Tuning a nanobody against a bacterial mRNA interferase

The starting design is a nanobody that sits with its CDR2 loop against one face of the target, a bacterial mRNA interferase, while CDR1, CDR3 and the framework add contacts around it. All structures and binding effects described here come from computation, and none has been measured.

The target sequence: MILRGEVWLADLDPHRGSDAAKQRPVVIVSNDGANAAASRLETGVVTVVPVTSNVARVLPFQVALTPPDSGLRRESKAQAEQVRSIDVGRLGSRLGRLSPTALWQVDEALRLHLAL

The starting nanobody: EVQLVESGGGLVQAGGSLRLSCVASGITDGDNRMAWYRQPPGNERDWVATIFDDATMYADSVKGRFTVSRDNAKNTLYLQMNSLEPEDTATYYCWDDDNKIWGQGTLVTVSS

Predicted complex (target, then binder):
Amino acid sequence: MILRGEVWLADLDPHRGSDAAKQRPVVIVSNDGANAAASRLETGVVTVVPVTSNVARVLPFQVALTPPDSGLRRESKAQAEQVRSIDVGRLGSRLGRLSPTALWQVDEALRLHLAL
Amino acid sequence: EVQLVESGGGLVQAGGSLRLSCVASGITDGDNRMAWYRQPPGNERDWVATIFDDATMYADSVKGRFTVSRDNAKNTLYLQMNSLEPEDTATYYCWDDDNKIWGQGTLVTVSS
């Protein structure tokens, strides 16, 4: 089961020859009804926000994540401006789940970036 | 300096199993993204599996047959390879993404 706010390892490059640099943590941001349908059929899509450990500069559309807030072992940031859909089959294993506060911040970053 | 040393390769019959090890020296930061790659004879190096924290991902060609794991106390990355096929014949390399280093490789030959 895939839930909104969870952090998963995902393959962000669907082409053959994927390498470790292309597998990154992502935050699930699609609604849980859509997530359940995609997971049940194994052929659906989910919408995700990529996460990177490169935290030298955190832009207004990005959310700094601490280990307690993300379940990741290192400081990171969610890049809401890079929101995208991926095939559910691109998800590997779950890494953690955002705290309610961190998820709210991702929601606000998405609203800002998408003008909602 | 960080060094990676692979071991455990060898000759095995199709359907057999091997476990590869990659021992890392000098790694101090934990939480590394590490991976296994393989280079079949005469071909380019292909991704096999990645481990990041406790999460794993696998190339489609090895899913269900190979398992990547690690023992942080021993600074060792493992690749358990089951149900080996002749197409799995390759030199297997360990990759440490944080330090951007490769091991020297260990040869796996799967006979039919």
């Amino acid at each position: 089961m895939i839930l909104r706010g969870e952090v998963w390892l995902a393959d962000l490059d669907p082409h053959r020859g994927s390498d470790a640099a292309k597998q990154r943590p992502v935050v699930i941001v699609s609604n849980d009804g859509a997530n359940a349908a995609a997971s049940r059929l194994e052929t659906g899509v989910v919408t995700v926000v990529p996460v990177t450990s490169n935290v030298a500069r955190v832009l207004p559309f990005q959310v700094a994540l601490t280990p307690p807030d993300s379940g990741l072992r290192r400081e990171s940031k969610a890049q809401a401006e890079q929101v995208r859909s991926i095939d559910v089959g691109r998800l590997g294993s779950r890494l953690g789940r955002l705290s309610p506060t961190a998820l709210w911040q991702v929601d606000e970053a998405l609203r800002l970036h998408l003008a909602l | 300096e960080v060094q990676l040393v692979e071991s455990g390769g060898g000759l095995v019959q199709a359907g057999g199993s091997l476990r590869l090890s990659c021992v890392a020296s000098g790694i101090t930061d934990g939480d590394n993204r590490m991976a296994w790659y393989r280079q079949p004879p005469g071909n380019e190096r292909d991704w096999v599996a990645t481990i990041f924290d406790d999460a794993t991902m696998y190339a489609d060609s090895v899913k269900g047959r190979f398992t990547v794991s690690r023992d942080n106390a021993k600074n060792t990355l493992y690749l358990q390879m089951n149900s080996l096929e002749p197409e799995d014949t390759a030199t297997y390399y360990c990759w440490d993404d944080d330090n951007k280093i490769w091991g020297q490789g260990t040869l796996v030959t799967v006979s039919s």

Numbering is sequential along each chain, not by an antibody scheme. In CDR2, Phe52, Ala55 and Met57 cover a strand surface that includes the target's Leu9 and Leu95, and Thr50 hydrogen-bonds to the target's Gln23. The binder's Asp31 and Asp54 form salt bridges with target Arg73, Asp98 with target Arg74, and Asp46 with target Arg16. Each trial alters the current lead, initially this design, and is judged against it.

Trial 1 makes the CDR2 replacement p.Met57Val, which is predicted to bind far worse. The long, flexible methionine lies against the target's Leu9, Ala10, Asp11, Gln23 and Gly92. With the shorter, branched valine, no reliable binding pose emerges, so there are no new contacts to explain the drop.

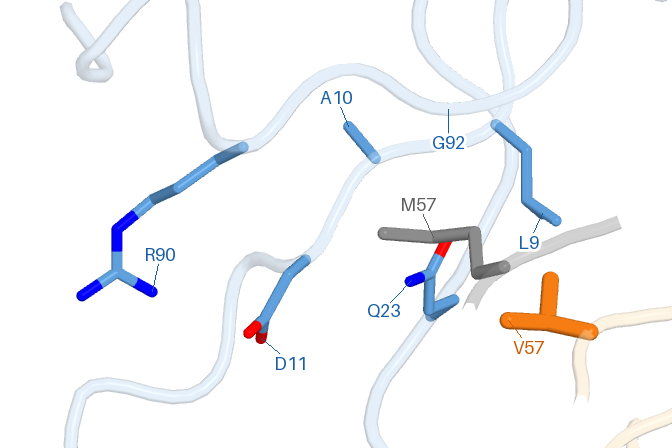
The site of p.Met57Val with target Leu9, Asp11, Gln23 and Gly92, showing the old side chain in gray, the new in orange and target residues in blue. Each close-up shows one of several predicted models, with close polar atoms joined by dashes; only those that persist from model to model count as bonds in the text.

Trial 2 tests p.Thr50Gln, and the predicted effect is strongly negative. Threonine hydrogen-bonds to target Gln23, whereas the variant cannot be placed with confidence. Glutamine can also form hydrogen bonds, but may be too long for this spot.

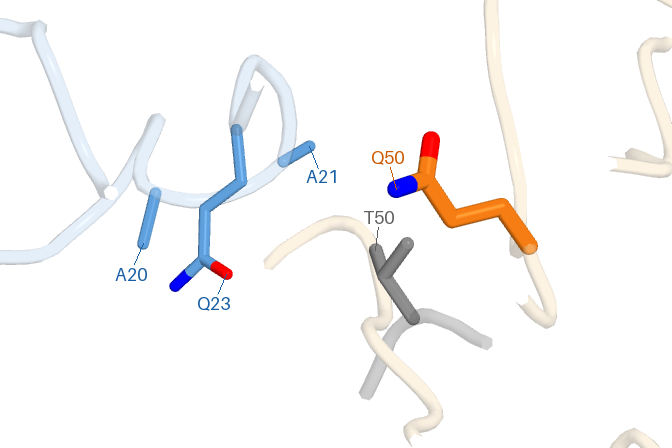
The replacement p.Thr50Gln beside target Ala20, Ala21 and Gln23.

In trial 3, p.Arg33Ile in CDR1 is predicted to be beneficial. Arginine only grazes the target's Ala21, Gln23 and Arg24, while isoleucine rests against Arg24. In CDR3, Asp97 gains a salt bridge to that arginine, Lys100 comes near it despite their like charges, and Trp102 meets target Ala20. Removing a positive charge beside Arg24 plausibly lets the surfaces close up. This variant becomes the current lead.

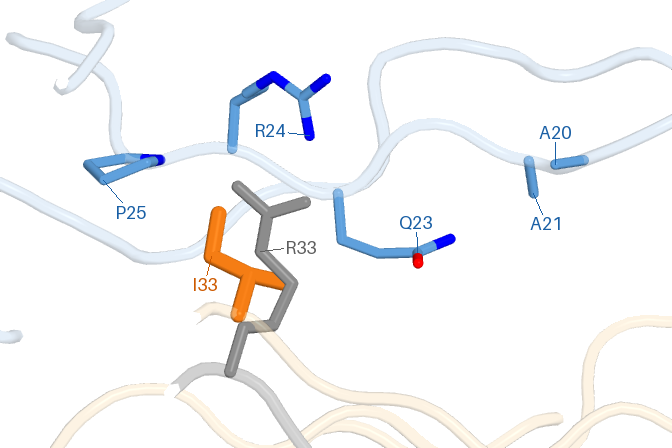
The replacement p.Arg33Ile with target Ala21, Gln23 and Arg24.

Trial 4, p.Asp54Ser, is predicted to be neutral. The salt bridge to target Arg73 disappears and serine finds no lasting partner, suggesting that this ion pair contributes little. The lead keeps Asp54.

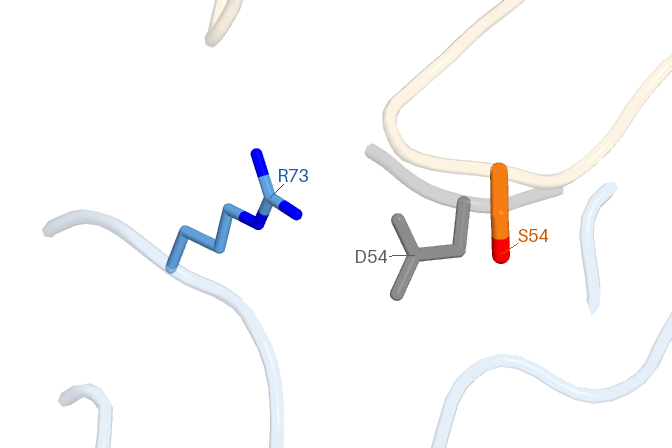
The replacement p.Asp54Ser and target Arg73.

Trial 5 introduces p.Thr50Ser, which is expected to bind about as well as the lead. Serine preserves the hydrogen bond to target Gln23 but gives up threonine's packing there. Nearby contacts reshuffle, with the binder's Ile33 moving from target Arg24 to Gln23. A small hydroxyl side chain seems sufficient, though the lead retains Thr50.

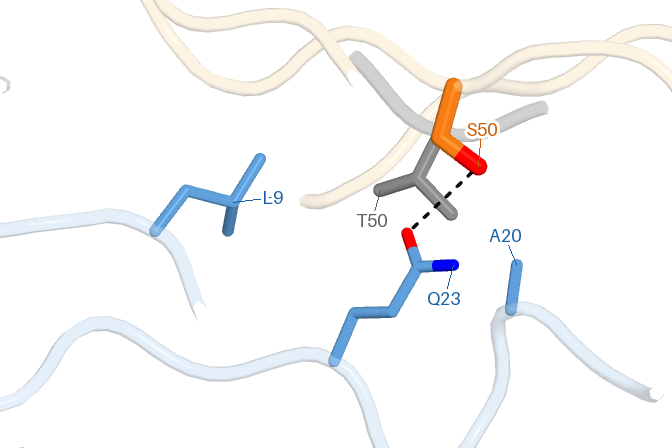
The replacement p.Thr50Ser near target Leu9, Ala20 and Gln23.

Trial 6 combines p.Asp53Ser with p.Asp97Tyr and is far inferior by the score. In the lead, Asp53 leans on target Arg73 and Asp97 pairs with target Arg24. The variant has no dependable pose. Losing acids beside arginines is a plausible cause, but the two effects cannot be separated.

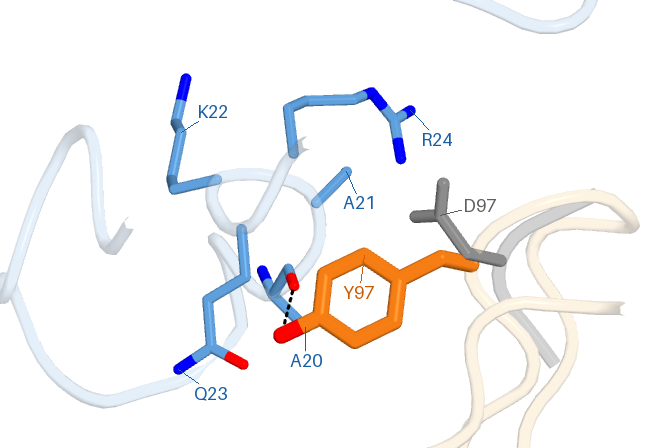
The replacement p.Asp97Tyr beside the target stretch from Ala20 to Arg24.

Trial 7 pairs p.Thr50Asp with p.Phe52Val, giving what is expected to be a much weaker binder. Thr50 bonds to target Gln23, and the Phe52 ring covers target Leu9, Pro25 and Leu95. No convincing complex is found. Valine may underfill that greasy patch, or aspartate may bring a charge that is costly to bury.

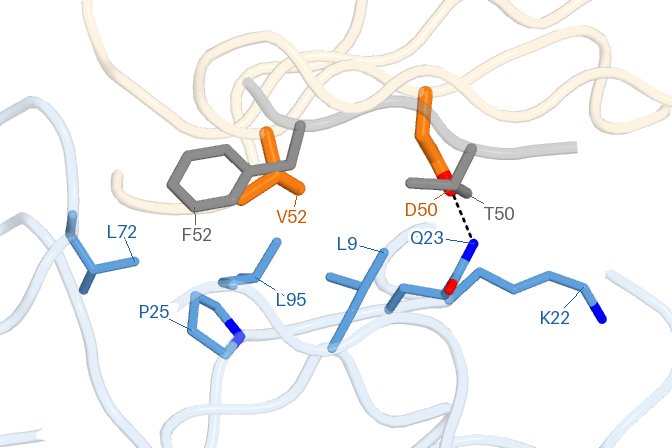
The replacements p.Thr50Asp and p.Phe52Val with target Leu9, Gln23, Pro25 and Leu95.

In trial 8, p.Ile33Thr and p.Lys100Asp together are predicted to be highly deleterious. Ile33 touches target Arg24, and Lys100 lies near it. Turning that like charge into an opposite one looks attractive on paper, yet the pose becomes uncertain, and the contacts do not reveal which replacement is responsible.

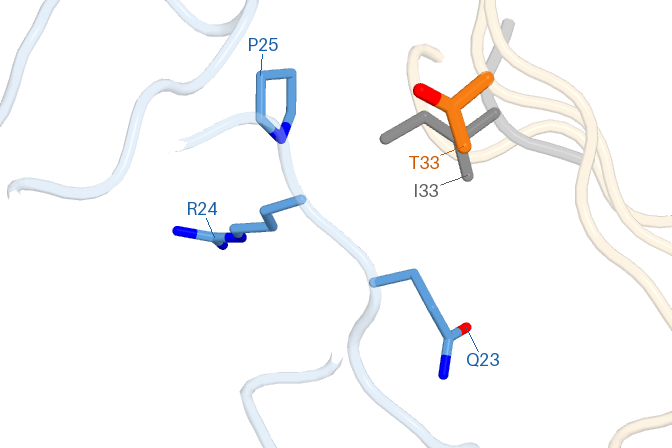
The replacement p.Ile33Thr with target Gln23, Arg24 and Pro25.

Trial 9 joins p.Ile33Thr to p.Asp53Thr, and the variant is predicted to bind far worse. The original side chains rest on target Arg24 and Arg73, respectively, and no trustworthy arrangement survives their exchange. Thr33 is shared with the previous trial, which casts suspicion on it without isolating it.

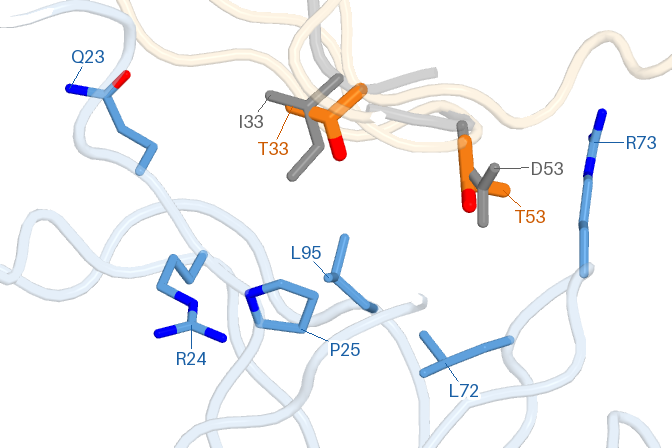
The replacements p.Ile33Thr and p.Asp53Thr with target Arg24, Leu72, Arg73 and Leu95.

For trial 10, p.Gly30Tyr with p.Asp53Phe, the predicted effect is sharply negative. Gly30 has no persistent target contact, Asp53 lies against target Arg73, and the variant's placement is unresolved. Acid loss at position 53 may matter, but replacing a glycine could also distort CDR1.

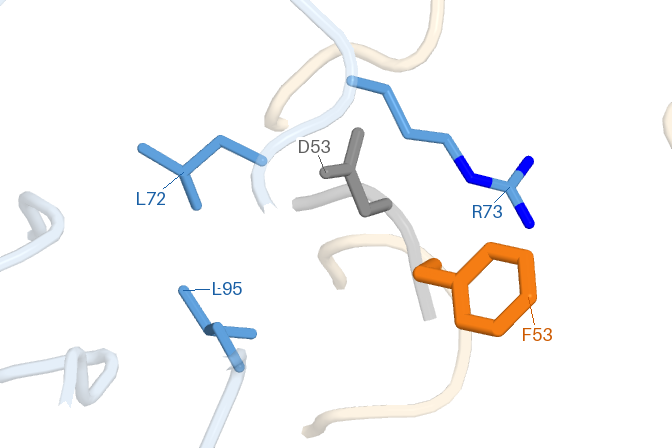
The replacement p.Asp53Phe near target Leu72, Arg73 and Leu95.

Trial 11 applies p.Met57Val to the lead carrying Ile33, and the result is predicted to bind far better. Valine keeps methionine's contacts with target Leu9, Gln23 and Gly92 but releases Ala10 and Asp11. The binder's Trp47 now reaches target Asp11, Phe52 reaches Arg74 and Asp53 reaches Leu95, while Ile33 leaves Arg24. A compact side chain may let its neighbors settle closer. Since the same replacement fared badly in trial 1, its value appears to depend on position 33, for reasons the contacts leave open. Val57 joins the current lead.

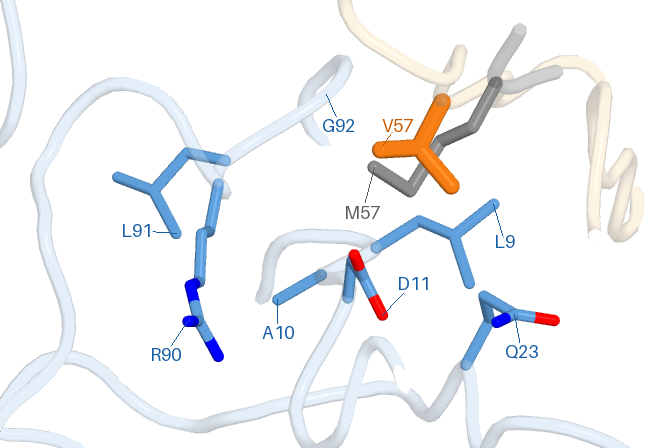
The replacement p.Met57Val with target Leu9, Ala10, Asp11, Gln23 and Gly92.

Trial 12 makes p.Asp53Ser and p.Ala55Gly, a pair predicted to be strongly deleterious. Asp53 by now forms a salt bridge with target Arg73, and Ala55 nestles against target Leu9, Ser93 and Leu95. The variant lacks both the charge and the methyl group, and either loss could explain why it has no clear pose.

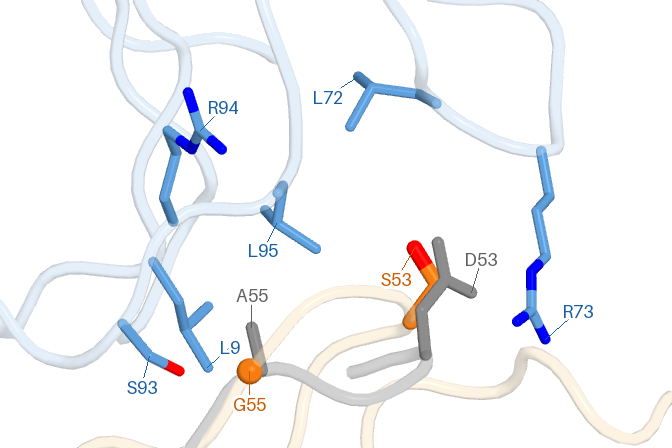
The replacements p.Asp53Ser and p.Ala55Gly, with the variant laid onto the earlier pose, near target Leu9, Arg73, Ser93 and Leu95.

Trial 13, p.Ala55Trp, is far inferior by the score. Alanine's methyl already reaches target Leu9, Ser93 and Leu95, so a bulky indole probably has no room. No credible docking is obtained.

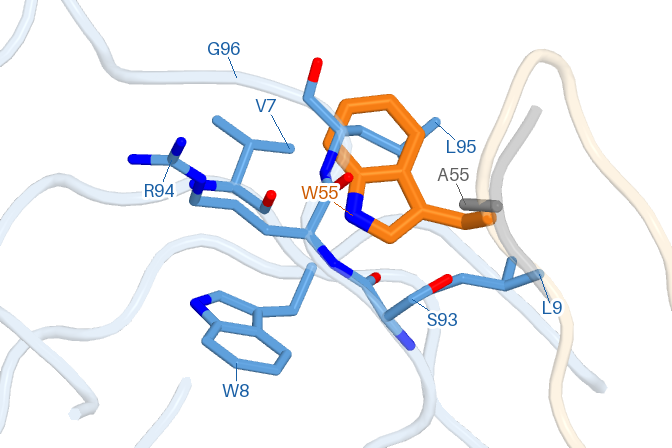
The replacement p.Ala55Trp, with the variant laid onto the earlier pose, beside target Leu9, Ser93 and Leu95.

Trial 14 combines p.Asp29Ile and p.Asp53Glu, and the variant is expected to be a stronger binder. Position 29 in CDR1 makes no stable target contact before or after. Glu53 keeps aspartate's salt bridge to target Arg73 and its packing on Arg73 and Leu95, adding contact with Leu72 and a hydrogen bond to the Arg73 backbone. The longer reach is a plausible explanation, although neither replacement is tested alone. Both enter the current lead.

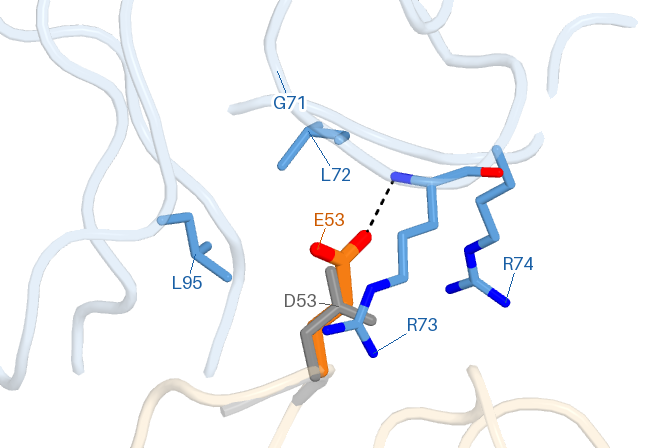
The replacement p.Asp53Glu with target Leu72, Arg73, Arg74 and Leu95.

In trial 15, p.Lys100Arg is predicted to be neutral. Lysine sits near the like charge of target Arg24, whereas arginine merely brushes target Ala20. Neither seems to offer much, and Lys100 stays.

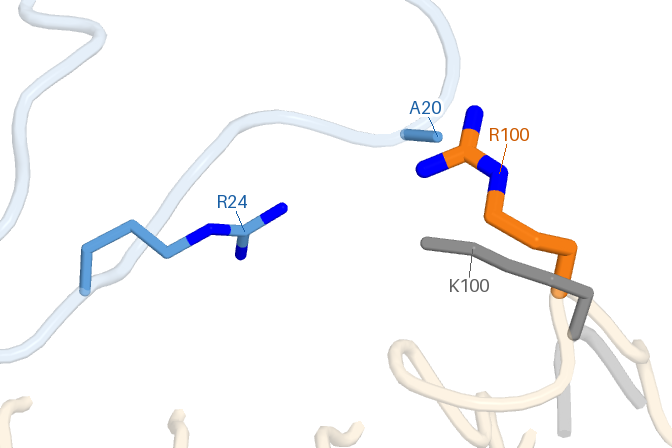
The replacement p.Lys100Arg with target Ala20 and Arg24.

Trial 16 reverses a charge with p.Glu53Lys and is predicted to bind much worse. Glutamate engages both the side chain and the backbone of target Arg73. Lysine can accept no such hydrogen bond and should repel the arginine, consistent with the absence of a well-defined complex.

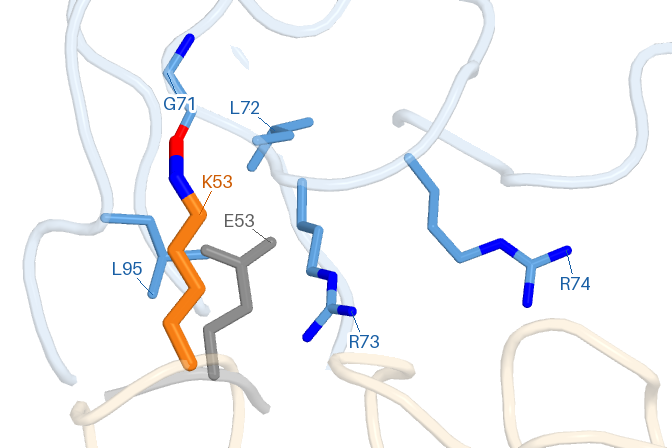
The replacement p.Glu53Lys near target Leu72, Arg73 and Arg74.

Trial 17 brings together p.Thr50Gln and p.Val57Leu, with a strongly negative predicted effect. The nanobody shifts on the target. Gln50 bonds to the backbone of target Lys22 and Gln23, and Leu57 lies on those residues, abandoning valine's contacts with Leu9 and Gly92. Trp47 loses target Asp11 and Gln23, and new contacts from Phe52 to target Leu72 and Asp98 to target Ser53 apparently fail to compensate. The larger side chains may pry the interface apart, and Gln50 was already unfavorable alone in trial 2.

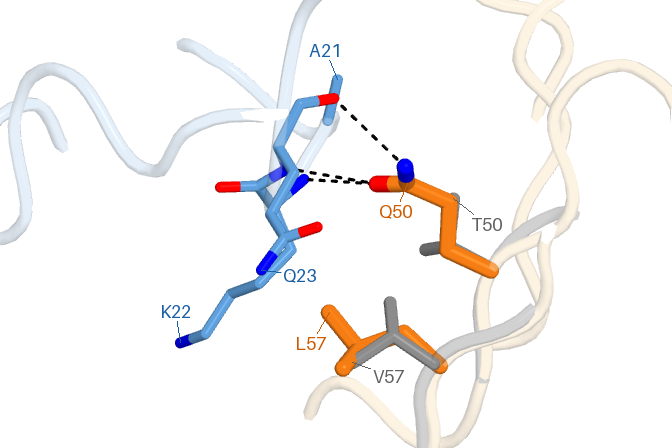
The replacements p.Thr50Gln and p.Val57Leu, with the old binder laid onto the new pose, beside target Ala21, Lys22 and Gln23.

Trial 18 tests p.Ala55Trp in the lead containing Ile29 and Glu53, and it is expected to be a far weaker binder. Alanine still fits against target Leu9, Ser93 and Leu95, and tryptophan again yields no reliable pose, supporting the idea that space here is tight.

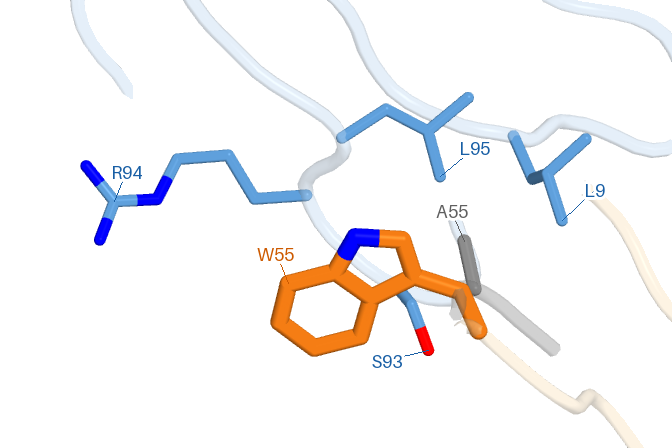
The replacement p.Ala55Trp with target Leu9, Ser93, Arg94 and Leu95.

Trial 19 pairs p.Phe52Glu with p.Lys100Arg and is predicted to be severely deleterious. Phe52 covers target Leu9, Pro25, Arg74 and Leu95, Lys100 lies near target Arg24, and the variant cannot be positioned with confidence. Because Arg100 alone was neutral, the likely cause is putting a carboxylate on a largely hydrophobic patch.

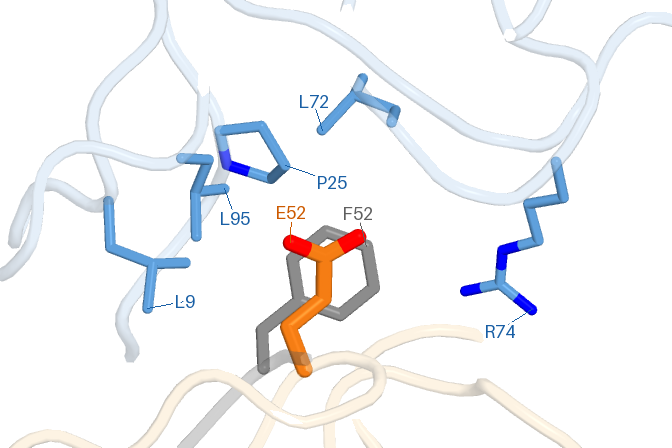
The replacement p.Phe52Glu with target Leu9, Pro25, Arg74 and Leu95.

The best design overall is the lead from trial 14, carrying p.Asp29Ile, p.Arg33Ile, p.Asp53Glu and p.Met57Val. It is predicted to bind far better than the start, and its interface is modelled with confidence.

The final sequence: EVQLVESGGGLVQAGGSLRLSCVASGITIGDNIMAWYRQPPGNERDWVATIFEDATVYADSVKGRFTVSRDNAKNTLYLQMNSLEPEDTATYYCWDDDNKIWGQGTLVTVSS

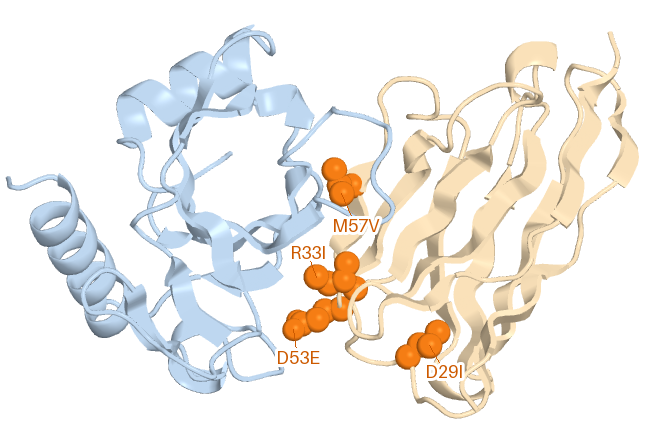
The whole final complex, with the target in pale blue, the binder in pale orange and side chains that differ from the start as orange spheres.

For this target, the predictions favor a closely fitted CDR2. The binder's hydrophobic core over target Leu9 and Leu95 works best with aromatic Phe52, small Ala55 and compact Val57, the last favored only once isoleucine has replaced arginine at position 33. Position 50 suits threonine or serine bonding to target Gln23, which Trp47 also engages, while Thr56 makes a backbone link to target Ser93. Around that core, the predictions favor an acid at position 53 facing target Arg73, with glutamate in the best design. Asp97 and Asp98 pair with target Arg24 and Arg74, though neither is tested alone. Asp54 can become serine, and Lys100 arginine, with little predicted change. The things to avoid are bulk at positions 50 and 55, a positive charge at 33 or 53, and probably a small or charged side chain at 52.